User: The target is kinesin light chain from Rotaria: MALKYFEKASAIDEKLLPVTHISWSITRSCVGDVHRLMGKYEMALSFHQKALNIQQNVECYPLELAITYTNLGETYREINDYSTALEYFRKGLRIRENMLAKNHPDLAAIYYNVAKVHLAIGQYSKAMKNVQQAVEIAQEKLPSNHPHLLDYKEAFEMIRKKI

The starting binder is a nanobody: EVQLVESGGGLVQPGGSLRLSCAASRFDFEYYPMYWVRQAPGKGLEWVSEINADGDYTKYPDSVKGRFTISRDNAKNTLYLQMNSLRPEDTAVYYCAAIRDSYSGGYFRYRYYRGQGTLVTVSS

The two are predicted to dock like this:
Amino acid sequence: MALKYFEKASAIDEKLLPVTHISWSITRSCVGDVHRLMGKYEMALSFHQKALNIQQNVECYPLELAITYTNLGETYREINDYSTALEYFRKGLRIRENMLAKNHPDLAAIYYNVAKVHLAIGQYSKAMKNVQQAVEIAQEKLPSNHPHLLDYKEAFEMIRKKI
Amino acid sequence: EVQLVESGGGLVQPGGSLRLSCAASRFDFEYYPMYWVRQAPGKGLEWVSEINADGDYTKYPDSVKGRFTISRDNAKNTLYLQMNSLRPEDTAVYYCAAIRDSYSGGYFRYRYYRGQGTLVTVSS
Repeated sequence: MALKYFEKASAIDEKLLPVTHISWSITRSCVGDVHRLMGKYEMALSFHQKALNIQQNVECYPLELAITYTNLGETYREINDYSTALEYFRKGLRIRENMLAKNHPDLAAIYYNVAKVHLAIGQYSKAMKNVQQAVEIAQEKLPSNHPHLLDYKEAFEMIRKKI
Repeated sequence: EVQLVESGGGLVQPGGSLRLSCAASRFDFEYYPMYWVRQAPGKGLEWVSEINADGDYTKYPDSVKGRFTISRDNAKNTLYLQMNSLRPEDTAVYYCAAIRDSYSGGYFRYRYYRGQGTLVTVSS
């Protein structure tokens, strides 16, 4: 049984922190990801940046910040700003490595995304290191026909051929 | 679907101690960080402690640092809060909470879970 933390916590104090309220940052990050998936990268960046600004100015759960970092990284990767993408992916990864179990499937997803950026800029050794991590975690935790595991294995084979 | 059930609250005198427990079910407890939060009468939620999935990193606000200790038993899917040197201002409903994110279709989703709470009253 889960309580609606946001509704109970904000019923009295919503007016005091309307711009910096944590639900606003999560909502803006989610809207930004819809825009990214629709190819509207300027809007996606705007919403993710607004979420990040709120998260940096109030205490928030580390994984909420990690989500915003990773979504920014994905958006920059899609517009081919690989340097910026890697910086954001690294920030999100650092939080998750500290907070999640070492073999958590979400870590696999980030390793996979980092591998794709390294592959795109011709850094095949670094790409292989990251995709190996993704495959190892996913093979332990996911069924053999899981879409994510299949994606990671495909990337592994693609990268292996480049080395 | 996720269930978090707190227990161990009660009435205690200033300077006393209590140990809270949170039993988790239908939840990959061992994979995620866990939290204690509290809500004093007429106040908003206040973060009380944080522990990572492995249990080797903990964090506390200054208001409870040195008095409260968070711990977890991943084999029993149970979170604990040892509260020592309790003060009247520690009076609150205490909740355990979890944050889960998951990756699907290039998109991370955030889910927040919190139990029903257990009341701690610190008074003479």

Where do they meet?

Expert: Nothing here comes from an assay; structures and binding effects are all predictions. Numbering is sequential along each chain, not by an antibody scheme. CDR1 and CDR2 meet the target around Tyr61 to Leu63 and Asn98 to His104, while CDR3 lies across the target helices bearing Asp33, Ile67 and Asp106. Each mutant is compared with its parent, the best design so far.

User: Is this binder improved by I99L + S102G?

Expert: It appears not; predicted binding worsens greatly. In CDR3, Ile99 rests against target Tyr61 and Leu63, and Ser102 grazes target Asp106. The mutant has no reliable pose, so altered branching and a looser backbone are only possible causes.

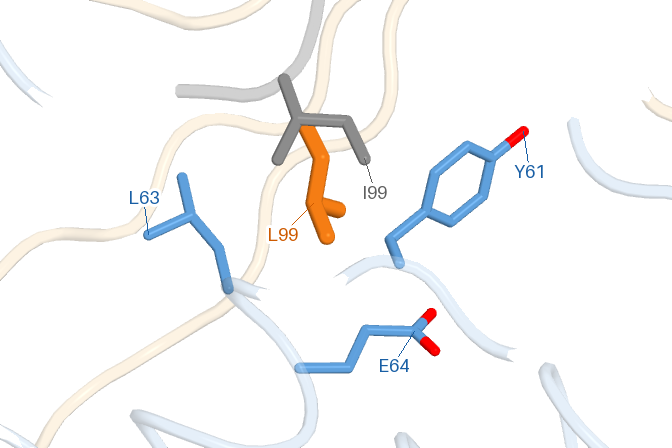
I99L, with the old side chain gray, the new one orange, and target Tyr61, Leu63 and Glu64 blue. Here and below, any dashes link polar atoms that lie close in one sampled model; a bond that most other predictions lack is treated as absent in the text.

User: Is binding enhanced by S102P + Y112V?

Expert: No, it is predicted to be sharply diminished, and the mutant cannot be placed confidently. Proline may distort CDR3, while valine removes the ring that lies against target Tyr61.

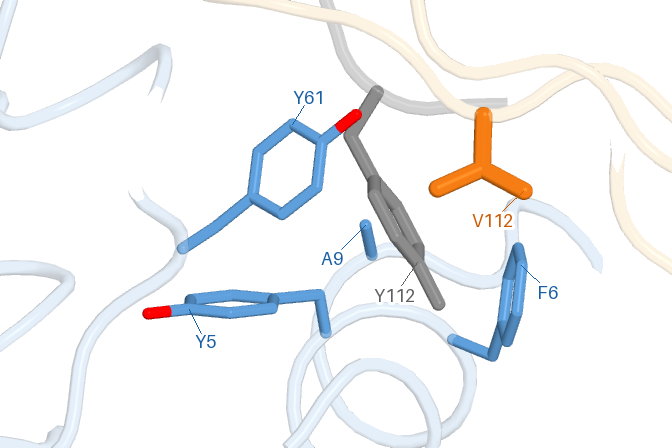
Y112V near target Tyr5, Phe6 and Tyr61.

User: What is the net effect of Y35L + G105N?

Expert: A large predicted loss. Tyr35 in CDR1 contacts target Tyr61 and Pro62, and Gly105 in CDR3 skims target Leu37. Losing aromatic surface or glycine's flexibility could matter, but no dependable pose shows which.

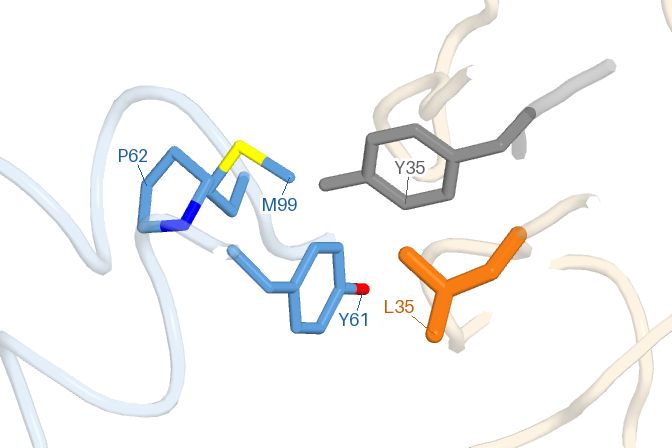
Y35L near target Tyr61, Pro62 and Met99.

User: Is Y112K expected to bind worse?

Expert: No, better, and it becomes the parent. Where Tyr112 leaned on target Tyr61, lysine touches target Leu17 and forms a salt bridge with target Glu64. That charge pairing plausibly outweighs the loss of binder Phe108's contact with target Ile67.

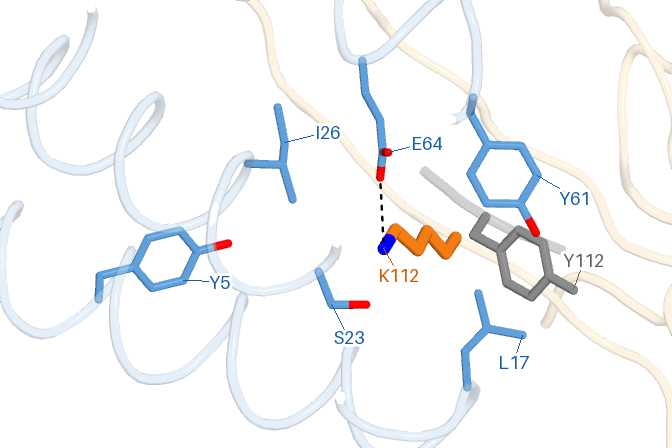
Y112K near target Leu17, Tyr61 and Glu64.

User: Is Y32N + D101T a favourable change?

Expert: Yes, it is predicted to be favourable, and both substitutions carry forward. In CDR1, Asn32 keeps the hydrogen bond to target His104 without tyrosine's packing. In CDR3, Asp101 paired with target Arg96 but sat near the like-charged target Asp106. Threonine gives up the salt bridge, hydrogen-bonds to that aspartate and adds contact with target Leu63. Relieved repulsion may help, though neither substitution is tested alone.

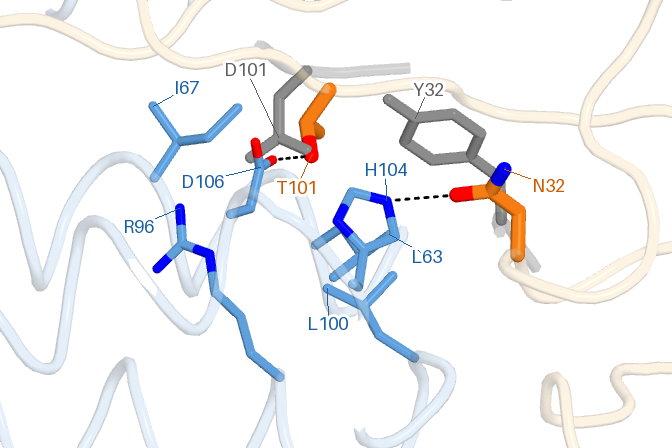
D101T and Y32N near target Leu63, Arg96, His104 and Asp106.

User: Does F108Y + K112Y bind more tightly than the parent?

Expert: No; predicted binding is weaker. Tyr108 gains hydrogen bonds to target Asn71 and Asn113 but loses phenylalanine's contacts with target Arg96, Asp106 and Ala109. Restoring Tyr112 removes the salt bridge to target Glu64, which probably contributes.

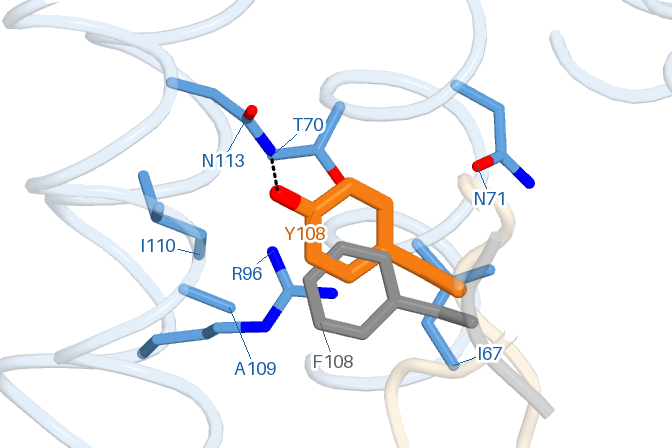
F108Y near target Asn71, Arg96, Ala109 and Asn113.

User: Is the binder improved by N32L + I51L?

Expert: It appears not; modelled binding is far worse, with no trustworthy pose. Leucine's side chain cannot reproduce Asn32's hydrogen bond to target His104. Ile51 in CDR2 hardly reaches target Met99, but might support its own loop.

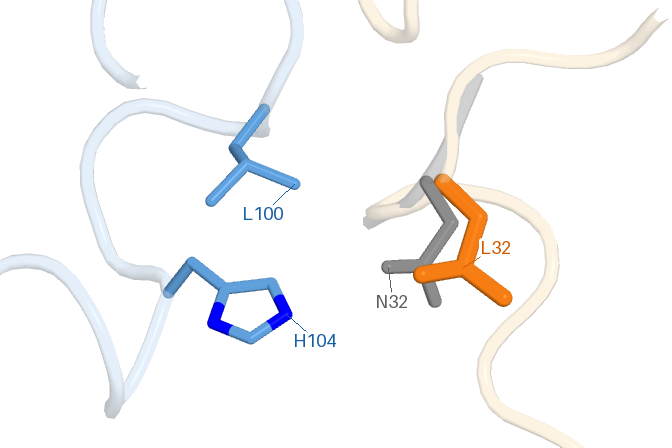
N32L laid onto the parent's pose, near target Leu100 and His104.

User: Is binding enhanced by Y110F?

Expert: No, it is predicted to be essentially unaltered, so the parent stays. Tyr110 in CDR3 lies against target Ile26 and Ile67. Phenylalanine keeps both and also reaches target Tyr61, Leu63 and Glu64, suggesting the hydroxyl is dispensable.

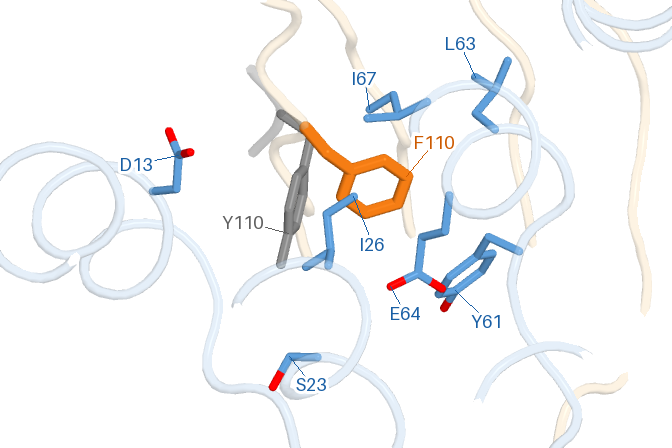
Y110F near target Ile26, Tyr61, Leu63 and Ile67.

User: What is the net effect of Y110L?

Expert: No net effect is predicted, and Tyr110 stays. Leucine leaves target Ile26 but contacts target Leu63, Glu64 and Ile67. This largely nonpolar patch apparently does not require a ring.

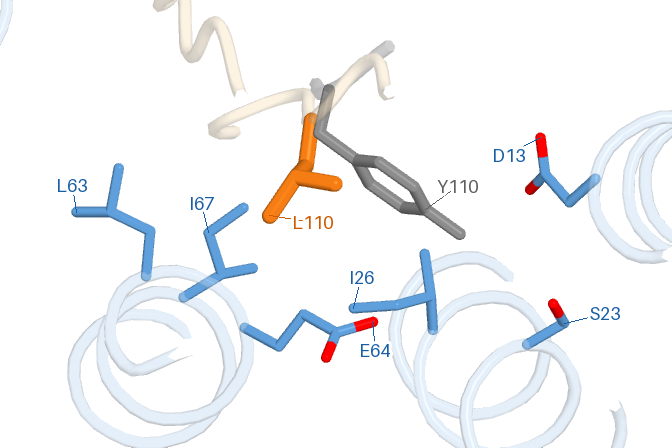
Y110L near target Ile26, Leu63, Glu64 and Ile67.

User: Is Y31T + Y110M expected to bind worse?

Expert: Yes, much worse. Tyr31 in CDR1 makes a backbone hydrogen bond with target Ala101 and also bonds to target Lys141, whereas threonine only brushes target His104. Met110 scarcely reaches target Ile26, and binder Ile99 and Thr101 lose target Leu63. Both loops loosen, and either substitution could be responsible.

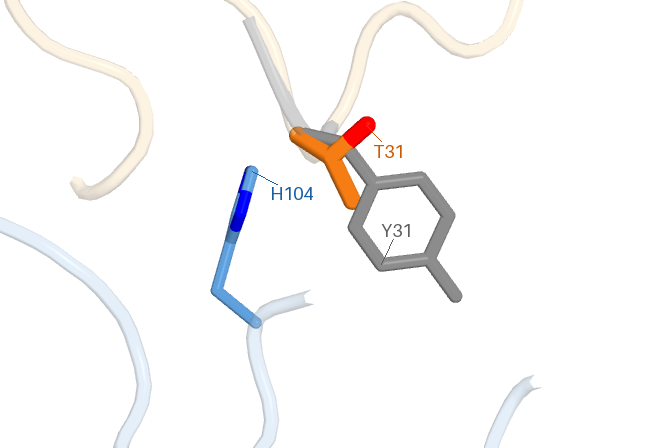
Y31T near target His104, with the parent laid onto the mutant's pose.

User: Is Y103W + F108I a favourable change?

Expert: No, it is predicted to be unfavourable. In CDR3, Trp103 spreads onto target Thr70, Glu74, Ile110 and Asn113 but loses the backbone hydrogen bond to target Asp106. Ile108 retains only target Ile67 and Thr70, perhaps being too small for the surface phenylalanine covered.

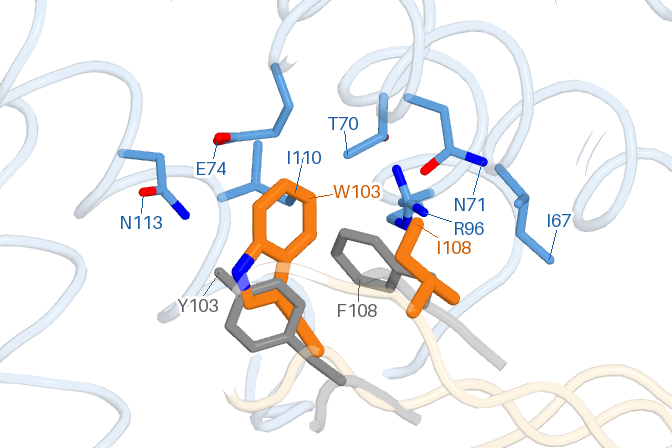
F108I and Y103W near target Ile67, Thr70, Glu74 and Ile110.

User: Does T101I bind more tightly than the parent?

Expert: No; computed binding is far weaker, and no convincing pose emerges. Thr101 sits against target Leu63 and Ile67 while hydrogen-bonding to target Asp106. Isoleucine is similarly branched but larger and lacks the hydroxyl, so small size, polarity or both seem important.

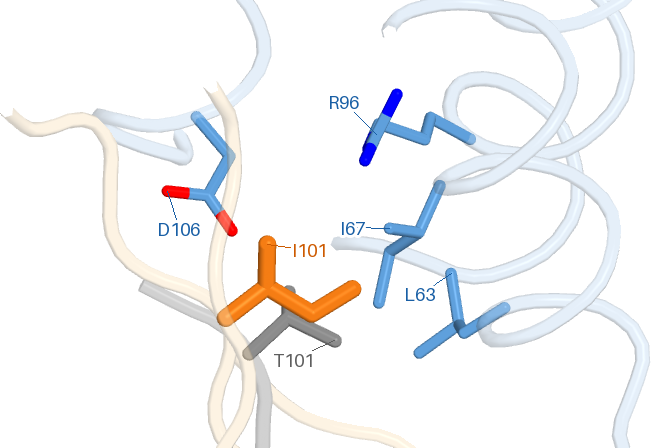
T101I near target Leu63, Ile67, Arg96 and Asp106.

User: Is the binder improved by Y103H + Y107R?

Expert: It appears not; predicted binding falls steeply. His103 keeps tyrosine's contacts except target His148. Arg107 exchanges packing against target Asp33 and Leu37 for a salt bridge to that aspartate, while binder Phe108 loses target Ile67 and binder Lys112 loses target Leu17. These shifts do not clearly explain so large a drop.

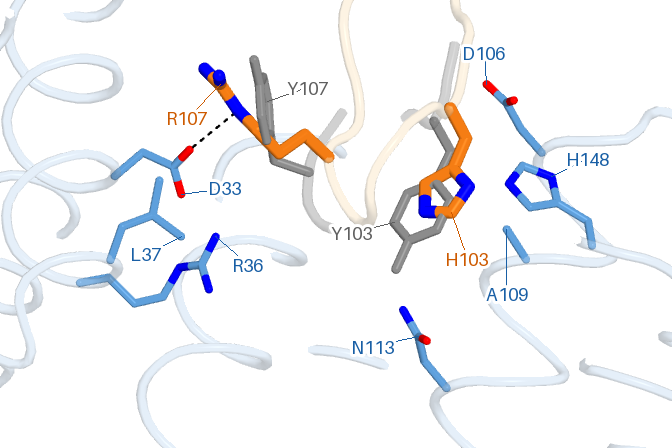
Y103H and Y107R near target Asp33, Leu37, Asp106 and His148.

User: Is binding enhanced by N32S + K112A?

Expert: No, it is greatly diminished in the prediction, and the pose is uncertain. Alanine cannot supply Lys112's salt bridge to target Glu64 or its hydrogen bond to target Ser23. Ser32 may also be too short to reach target His104.

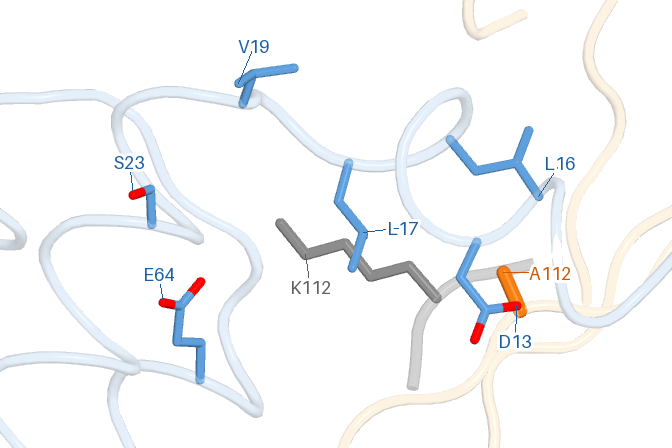
K112A near target Leu17, Ser23 and Glu64.

User: What is the net effect of Y107T + F108W?

Expert: A predicted net gain, making this the parent. Thr107 replaces tyrosine's packing with a hydrogen bond to target Asp33. Trp108 keeps phenylalanine's broad contacts, including target Ile67, Arg96 and Ile110, and adds a hydrogen bond to target Thr70. Together these may outweigh binder Tyr103's lost contacts with target Asp106 and His148, but the credit cannot be divided.

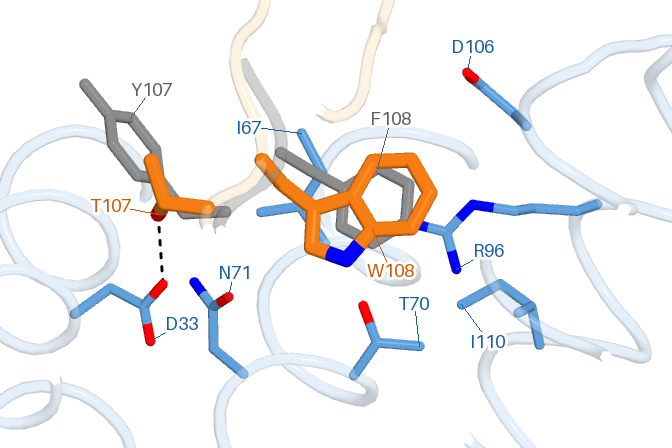
F108W and Y107T near target Asp33, Ile67, Thr70 and Ile110.

User: Is P33D + N52G expected to bind worse?

Expert: Yes, far worse, with no reliable placement. Pro33 in CDR1 nestles against target Leu63 and Met99, a nonpolar spot probably unsuited to aspartate. In CDR2, glycine removes the Asn52 side chain that bonds to the backbone of target Asn98.

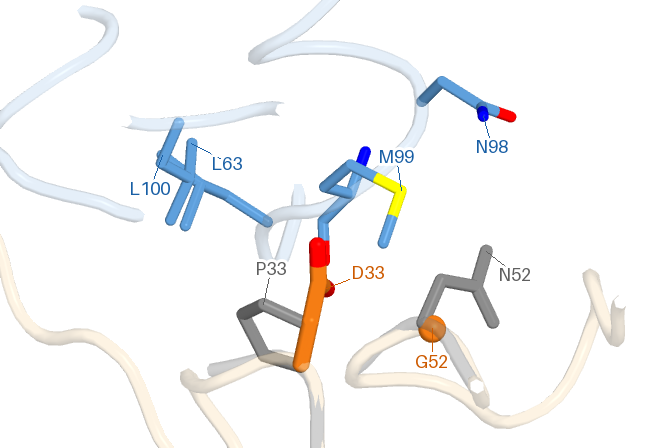
P33D and N52G laid onto the parent's pose, near target Leu63, Asn98 and Met99.

User: Is G105A a favourable change?

Expert: It is predicted to be neutral, so glycine stays. Either residue merely grazes target Leu37, suggesting that a methyl group at this edge of CDR3 is tolerated but adds little.

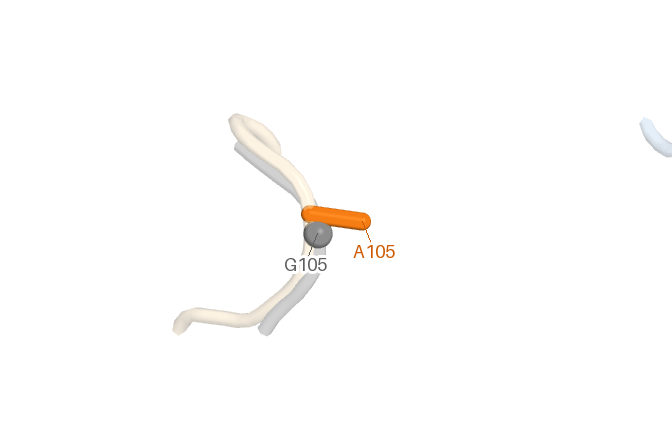
G105A, with no target residue close enough to be drawn.

User: Which design is best overall?

Expert: The one carrying Y32N + D101T + Y107T + F108W + Y112K, predicted to bind far better than the start and with a confidently modelled interface: EVQLVESGGGLVQPGGSLRLSCAASRFDFEYNPMYWVRQAPGKGLEWVSEINADGDYTKYPDSVKGRFTISRDNAKNTLYLQMNSLRPEDTAVYYCAAIRTSYSGGTWRYRKYRGQGTLVTVSS

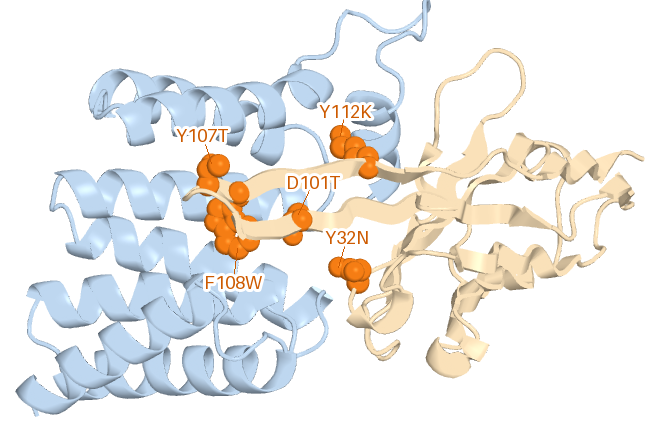
The final complex, with the target pale blue, the binder pale orange and the side chains that differ from the start as orange spheres.

User: What does this target want from a binder?

Expert: In CDR3, the predictions favour a positive Lys112 opposite target Glu64 and a small, neutral, polar Thr101 beside target Asp106; single substitutions show that both positions matter. As a pair, they favour a large aromatic Trp108 bonding to target Thr70 and a small Thr107 bonding to target Asp33. Binder position 110 accepts tyrosine, phenylalanine or leucine, and 105 accepts glycine or alanine.

They also favour keeping binder Tyr31, Asn32, Asn52 and Ala53 hydrogen-bonded along target Asn98 to His104, and binder Pro33, Tyr35 and Ile99 over the nonpolar patch around target Tyr61, Leu63 and Met99. That advice rests on contacts and paired substitutions, so it is less certain.

The clearest thing to avoid is isoleucine at binder position 101. Paired mutants also caution against charge at 33, leucine or serine at 32, losing the ring at 31, 35 or 108, glycine or proline at 102, and arginine at 107, despite its modelled salt bridge.